How does a small protein hold on to a surface where greasy side chains lie exposed on β-strands, bordered by loops and charged groups? That is the problem posed by this site on an asterid NAD(+) diphosphatase, here paired with a 65-residue minibinder that presents two helices. All structures and outcomes below come from computer prediction, and none has been confirmed by experiment.

Target: MLRLSSTPMSMSSRPKLEVGVSTFLLKGNKVLLGRRRFTSVGSGSFSLPGGHLEFGESFELCAVREVKEETGLDIRGLRFLTVTNDVVSEPKPVQLINVLMCAVPVDPNQKAINLEPEKCDGWDWYDWNDLPRPIFGPVEDAIHRGLDPFLFN

Starting binder: SAERKRRQREELEAGQAVLAETVEVAKYFLEELGMDPDDEDDLIFQAAIREMREALERIDRALRQ

Backbone model:
Amino acid sequence: MLRLSSTPMSMSSRPKLEVGVSTFLLKGNKVLLGRRRFTSVGSGSFSLPGGHLEFGESFELCAVREVKEETGLDIRGLRFLTVTNDVVSEPKPVQLINVLMCAVPVDPNQKAINLEPEKCDGWDWYDWNDLPRPIFGPVEDAIHRGLDPFLFN
Amino acid sequence: SAERKRRQREELEAGQAVLAETVEVAKYFLEELGMDPDDEDDLIFQAAIREMREALERIDRALRQ
Repeated sequence: MLRLSSTPMSMSSRPKLEVGVSTFLLKGNKVLLGRRRFTSVGSGSFSLPGGHLEFGESFELCAVREVKEETGLDIRGLRFLTVTNDVVSEPKPVQLINVLMCAVPVDPNQKAINLEPEKCDGWDWYDWNDLPRPIFGPVEDAIHRGLDPFLFN
Repeated sequence: SAERKRRQREELEAGQAVLAETVEVAKYFLEELGMDPDDEDDLIFQAAIREMREALERIDRALRQ
């Protein structure tokens, strides 16, 4: 069958498949989370700093870049934890392959700044044993599987 | 501890299952939609599969004692 699209429109006609990198940024027994902004009924879920992997970027470089862009924090000690593969339905269906990393802040006294306020309500440190709800689906799926980012330290 | 290592092995196995699932998604995309090797998103996805495999293999090696 004809598979040749004229290329400019091919991305919009294909199922959305995205690769993201999200980072469990750890300080003591706490993890950095921020509430995603929504405008629909329901509410924002809490998620990790992270975003789309870019061409030529390693998981490590992506994690460093995204944490810096979103929170202003510098991080070190990057480690791969695991990966999830989820369908995220809001606002429209996306197959998200989400790479989960962990790291620690270079300066534990540096405060996170909300540098992308249109996407996030702000960043706070939450006790691993008392996480806020609801958790963004891919992250919640990993936690439900028994992921413990402190286990690999 | 033995419990810690057992949980690490379980998490590795879960990640390996996700990688296998992800490879199946890629095969579907290649066969049904025709992945374009000149499309950056397709290249990003292929590179990510390679890096995930390598990362999981490193963990596996570390856990083999």

Each design makes one change to the parent, the best binder so far.

## Design 1: p.Phe29Ile

Phe29, in the binder's first helix, rests against target Pro15 and Leu17. With isoleucine there, the design scores far below the parent. It cannot be placed reliably on the target, perhaps because a shorter, branched side chain cannot stand in for the flat ring.

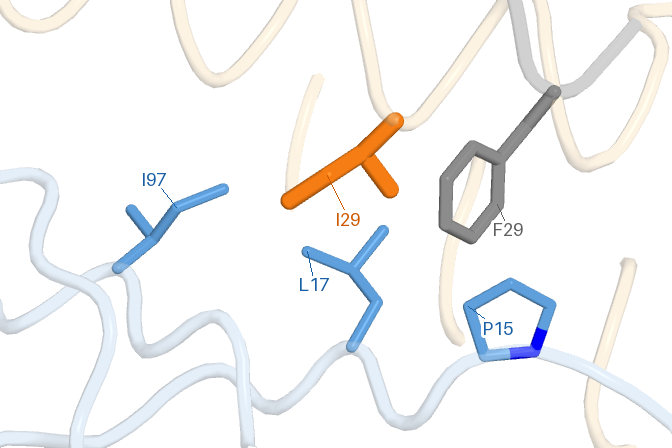
The p.Phe29Ile variant laid onto the parent's pose, with the old side chain gray, the new one orange and target Pro15, Leu17 and Ile97 blue. These views use one predicted model apiece and draw its polar contacts as dashes; some don't hold up in repeat predictions, and the text doesn't count them.

## Design 2: p.Ala55Tyr

Ala55, in the second helix, touches target Phe80. Tyrosine leaves the design about level with the parent, which stays. The ring meets target Phe59 and Phe80 and hydrogen-bonds to Glu60, but binder Gln8 loses its hold on target Leu151, possibly cancelling the gain.

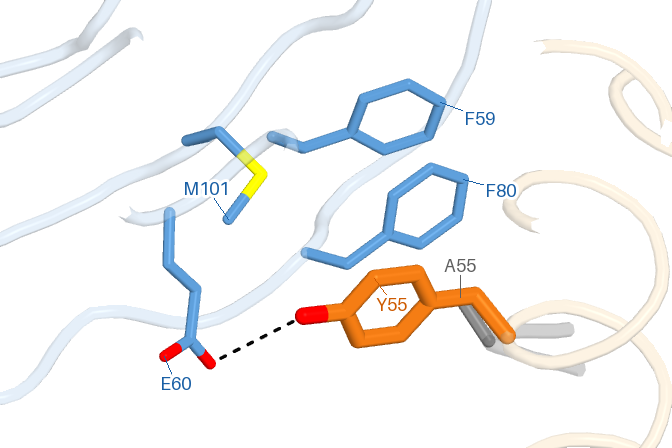
The p.Ala55Tyr change with target Phe59, Glu60, Phe80 and Met101.

## Design 3: p.Glu11Met

Glu11, in the first helix, forms a salt bridge with target Arg145 while lying against Leu147 and Phe152. Methionine makes a better predicted binder, which becomes the parent. It gives up the bridge and adds target Asp148 and Leu151 as neighbours. An uncharged, flexible chain probably suits this largely hydrophobic patch.

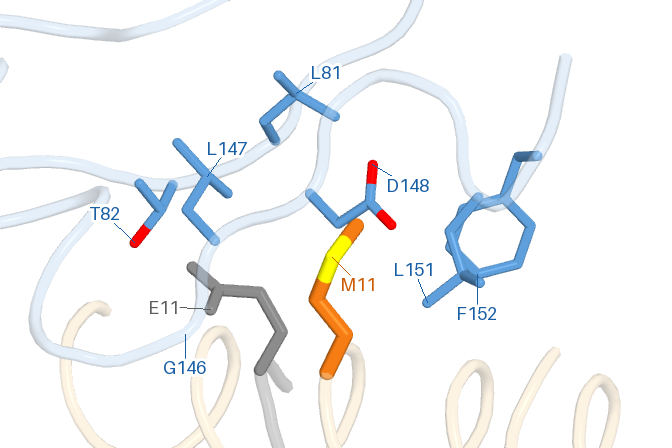
The p.Glu11Met change among target Leu147, Asp148, Leu151 and Phe152.

## Design 4: p.Glu40Leu

Early in the second helix, Glu40 leans on target Phe55. The modelled interface deteriorates sharply with leucine, which finds no lasting contact. Glutamate may serve better because its stem can touch the ring while its charge stays in water.

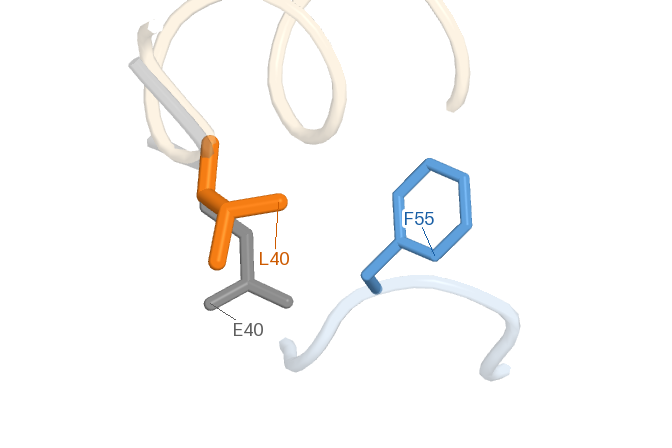
The p.Glu40Leu change beside target Phe55.

## Design 5: p.Ala55Gly

Glycine removes the methyl group that binder Ala55 sets against target Phe80. The result is a far poorer predicted binder. That contact disappears, and glycine also tends to loosen helices; either effect would fit the tolerance for tyrosine here.

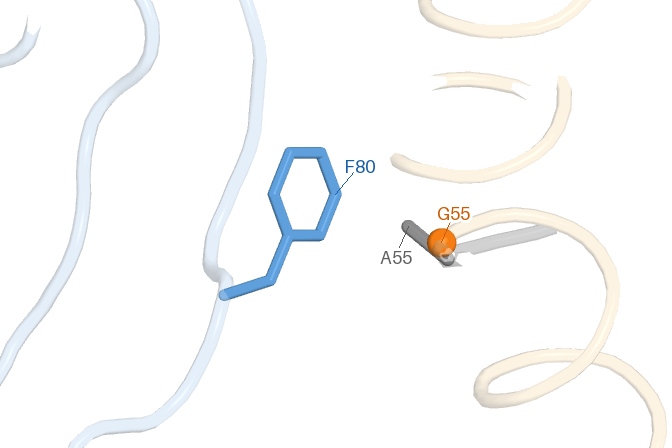
The p.Ala55Gly change beside target Phe80.

## Design 6: p.Arg58Trp

Arg58, in the second helix, pairs with target Glu60. Tryptophan scores far below the parent. It makes no steady contact, so losing the salt bridge is a likely cost, although binder Asp41 also loses its bridge to target Lys16.

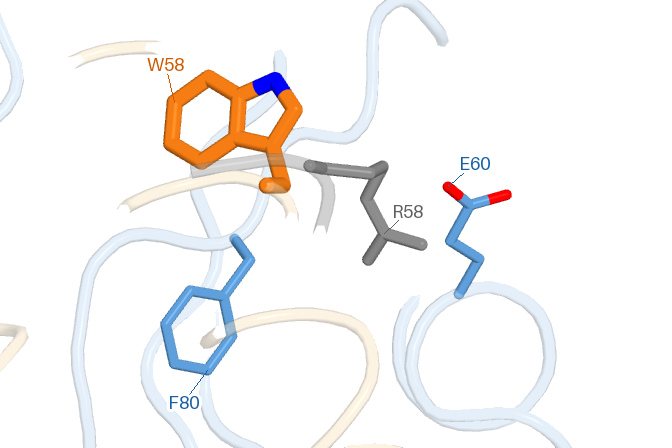
The p.Arg58Trp change with target Glu60 and Phe80.

## Design 7: p.Asp42Ile

Asp42, in the second helix, makes a salt bridge with target Arg14. With isoleucine the modelled interface improves greatly, and the change is carried forward. Ile42 only grazes target Leu17, too little to explain the result. The binder may settle differently, since its Val18, Val25 and Met35 gain contacts with target Thr84, Gln95 and Leu17, respectively.

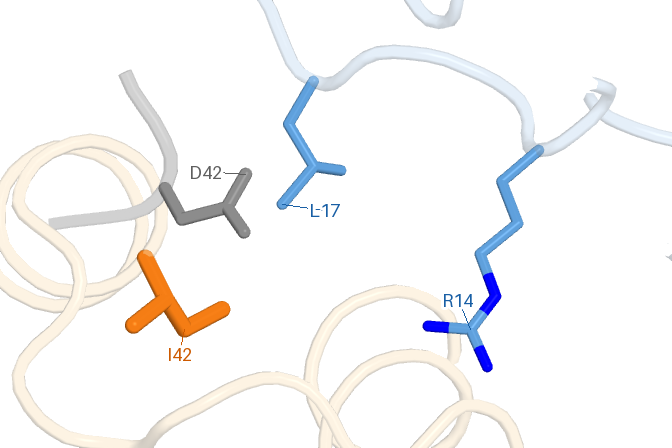
The p.Asp42Ile change with target Arg14 and Leu17.

## Design 8: p.Glu51Ile

Midway along the second helix, Glu51 lies against target Ser58 and Phe59 and hydrogen-bonds to the latter's backbone. Isoleucine gives a far poorer predicted binder, with no dependable placement on the target. Its side chain cannot make that bond, which plausibly helps position the helix.

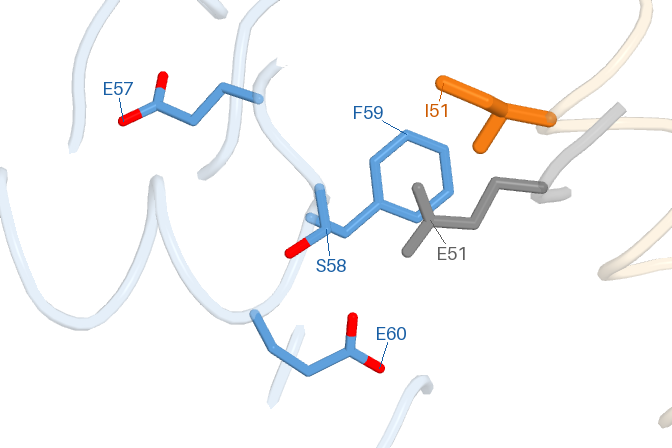
The p.Glu51Ile change with target Glu57, Ser58, Phe59 and Glu60.

## Design 9: p.Glu21Asp

Glu21, in the first helix, hydrogen-bonds to target Asn85. Aspartate scores about the same and is not kept. The shorter acid only brushes target Met1, Leu2 and Asn85, suggesting that the bond is dispensable.

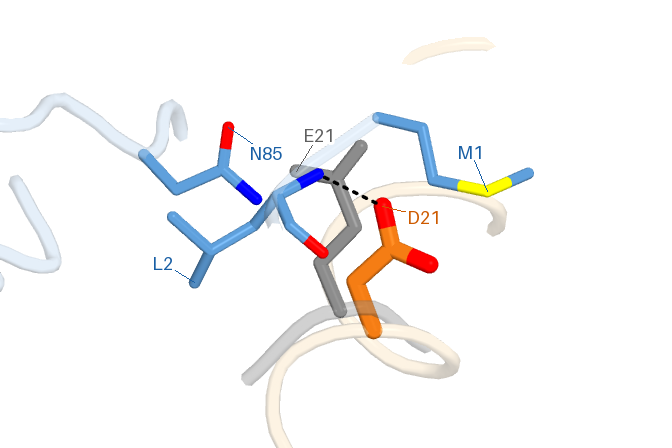
The p.Glu21Asp change with target Met1, Leu2 and Asn85.

## Design 10: p.Leu19Met

Leu19, also in the first helix, scarcely reaches target Val83. Methionine leaves the modelled interface essentially unchanged, and the parent stands. Its contact is equally faint, so this position probably contributes little directly.

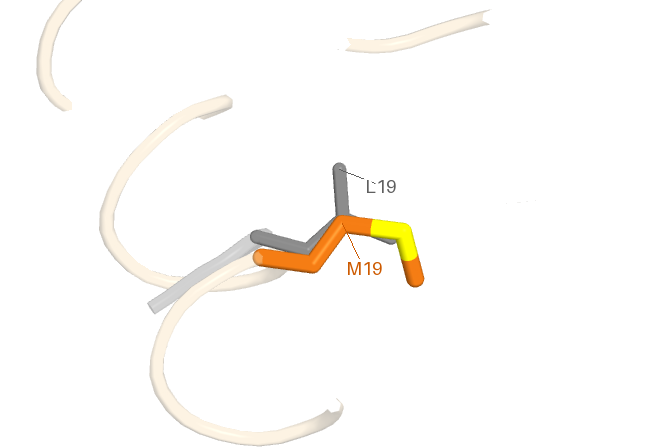
The p.Leu19Met change, with no target residue near enough to draw.

## Design 11: p.Phe29Tyr

This change adds a hydroxyl to the binder ring that meets target Pro15 and Leu17. The design scores level with the parent, so phenylalanine stays. Tyrosine still touches target Leu17 and hydrogen-bonds to the Pro15 backbone. Set beside isoleucine, it suggests that the ring is what matters.

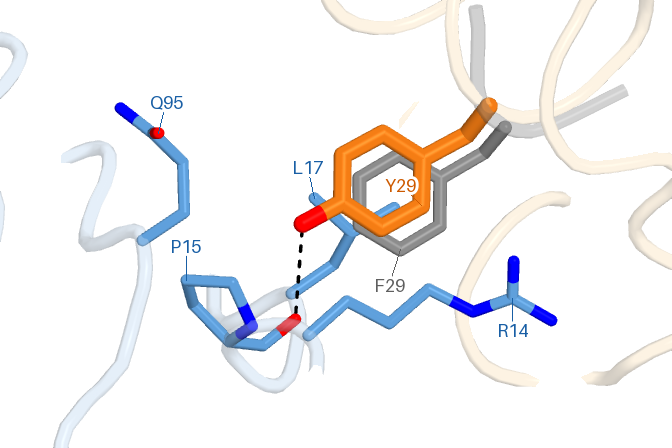
The p.Phe29Tyr change with target Arg14, Pro15, Leu17 and Gln95.

## Design 12: p.Met52Leu

Met52, in the second helix, sits among target Phe59, Val83 and Ile97. Leucine yields a comparable predicted binder and is not adopted. It trades target Ile97 for Phe80, apparently an even exchange of hydrophobic surface.

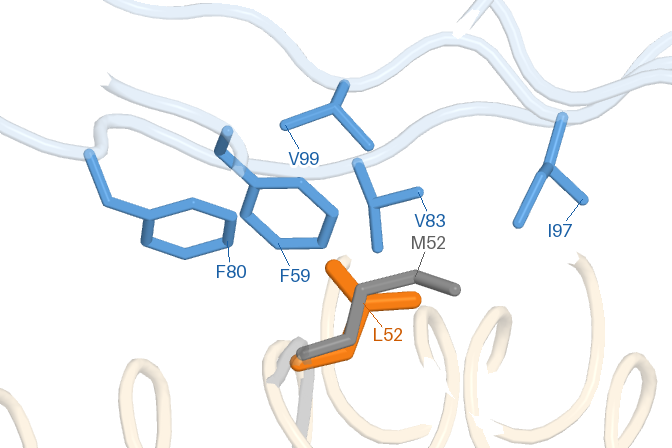
The p.Met52Leu change among target Phe59, Phe80, Val83, Ile97 and Val99.

## Design 13: p.Leu56Ile

A turn further along the binder, Leu56 touches target Phe80. Its isomer scores about the same, leaving the parent in place. Isoleucine reaches the same ring, so the exact branching seems unimportant here.

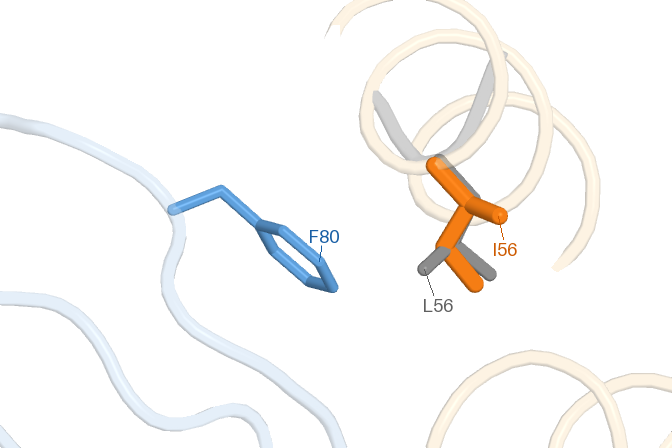
The p.Leu56Ile change beside target Phe80.

## Design 14: p.Leu33Glu

At the end of the first helix, the backbone of Leu33 hydrogen-bonds to target Arg14. The modelled interface holds steady with glutamate, which is not carried forward. It has no persistent target contact, implying that little depends on this edge position.

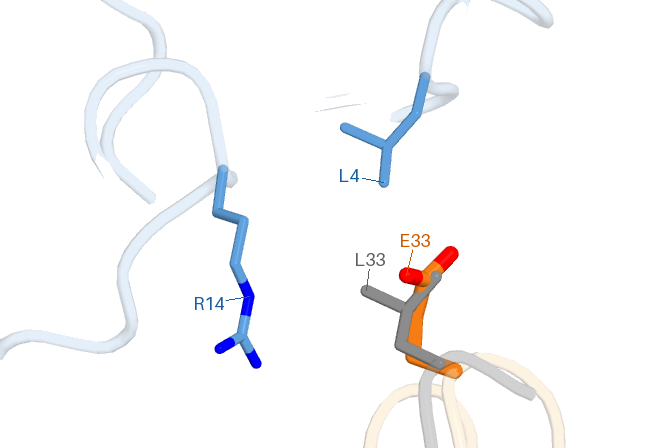
The p.Leu33Glu change with target Leu4 and Arg14.

## Design 15: p.Phe45Leu

Phe45, in the second helix, covers the target strand residues Leu17, Val19 and Ile97. The leucine design scores above the parent and replaces it. Leucine keeps the same partners, so the contacts alone do not explain the gain; a smaller side chain may simply fit more comfortably.

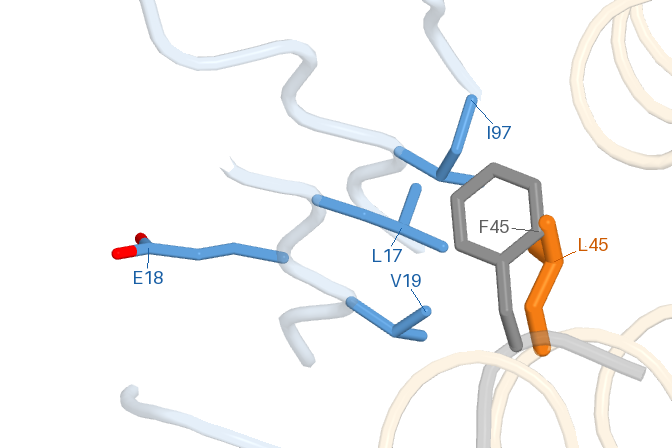
The p.Phe45Leu change with target Leu17, Glu18, Val19 and Ile97.

## Design 16: p.Phe29Ile

In the current parent, Phe29 spans target Pro15, Lys16, Leu17 and Gln95. Isoleucine again makes a far poorer predicted binder. It retains target Leu17 and Gln95 but loses Pro15 and Lys16, supporting the idea that this position needs a ring's reach.

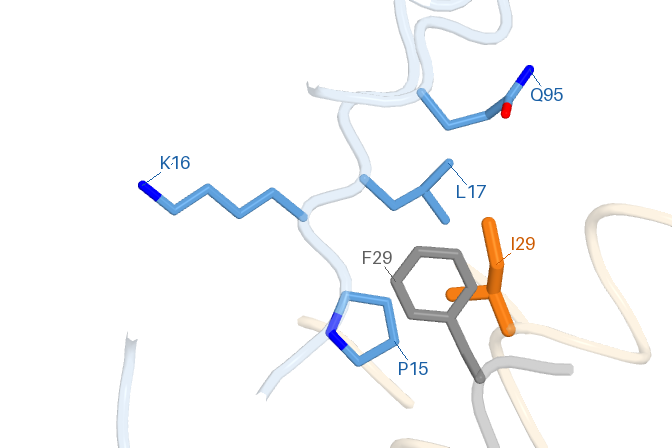
The p.Phe29Ile change with target Pro15, Lys16, Leu17 and Gln95.

## Design 17: p.Met52Leu

Binder Met52 now touches target Phe59 and Val83. Leucine once more scores level with the parent, and methionine stays. It keeps both partners and adds target Phe80, so either hydrophobic side chain appears adequate.

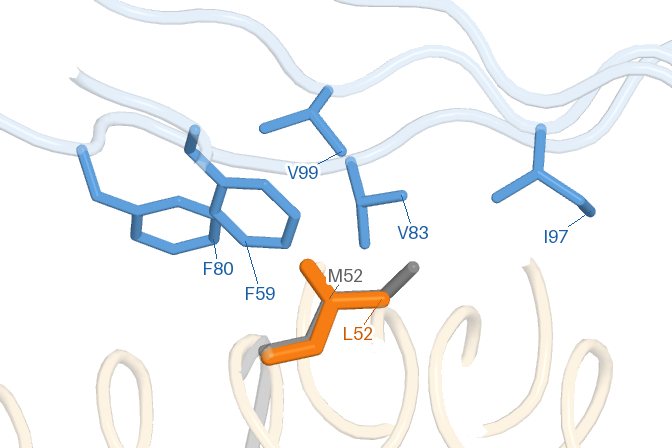
The p.Met52Leu change with target Phe59, Phe80, Val83, Ile97 and Val99.

## What the target wants

The best of the series is design 15, which combines p.Glu11Met, p.Asp42Ile and p.Phe45Leu. It scores far above the starting binder, and its interface is predicted with confidence.

Final binder: SAERKRRQREMLEAGQAVLAETVEVAKYFLEELGMDPDDEDILILQAAIREMREALERIDRALRQ

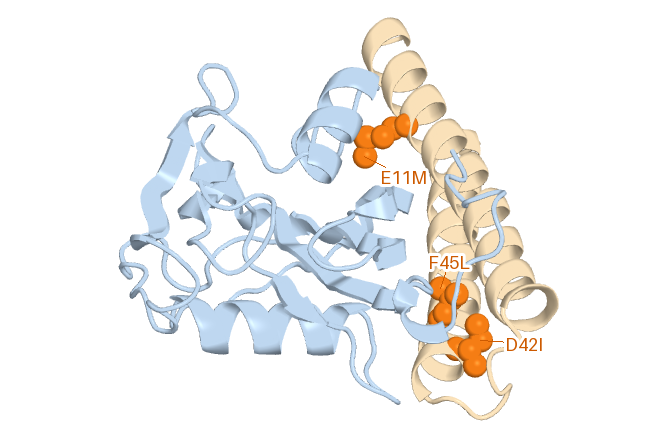
The final complex, with the target pale blue, the binder pale orange and side chains that differ from the start as orange spheres.

The predictions favor a broad hydrophobic face. On the binder's first helix, that means methionine at 11 against target Leu147 and Phe152, and an aromatic ring at 29 against target Pro15 and Leu17. On the second, they prefer isoleucine to aspartate at 42, and leucine to phenylalanine at 45. Around target Phe59 and Phe80 there is latitude: methionine or leucine at binder position 52, alanine or tyrosine at 55, and leucine or isoleucine at 56.

They also favor keeping particular charged residues: binder Glu40 beside target Phe55, binder Glu51 at the target Phe59 backbone, and binder Arg58 near target Glu60. The hydrophobic replacements tried at those positions all score far lower and are best avoided, as are isoleucine at 29 and glycine at 55.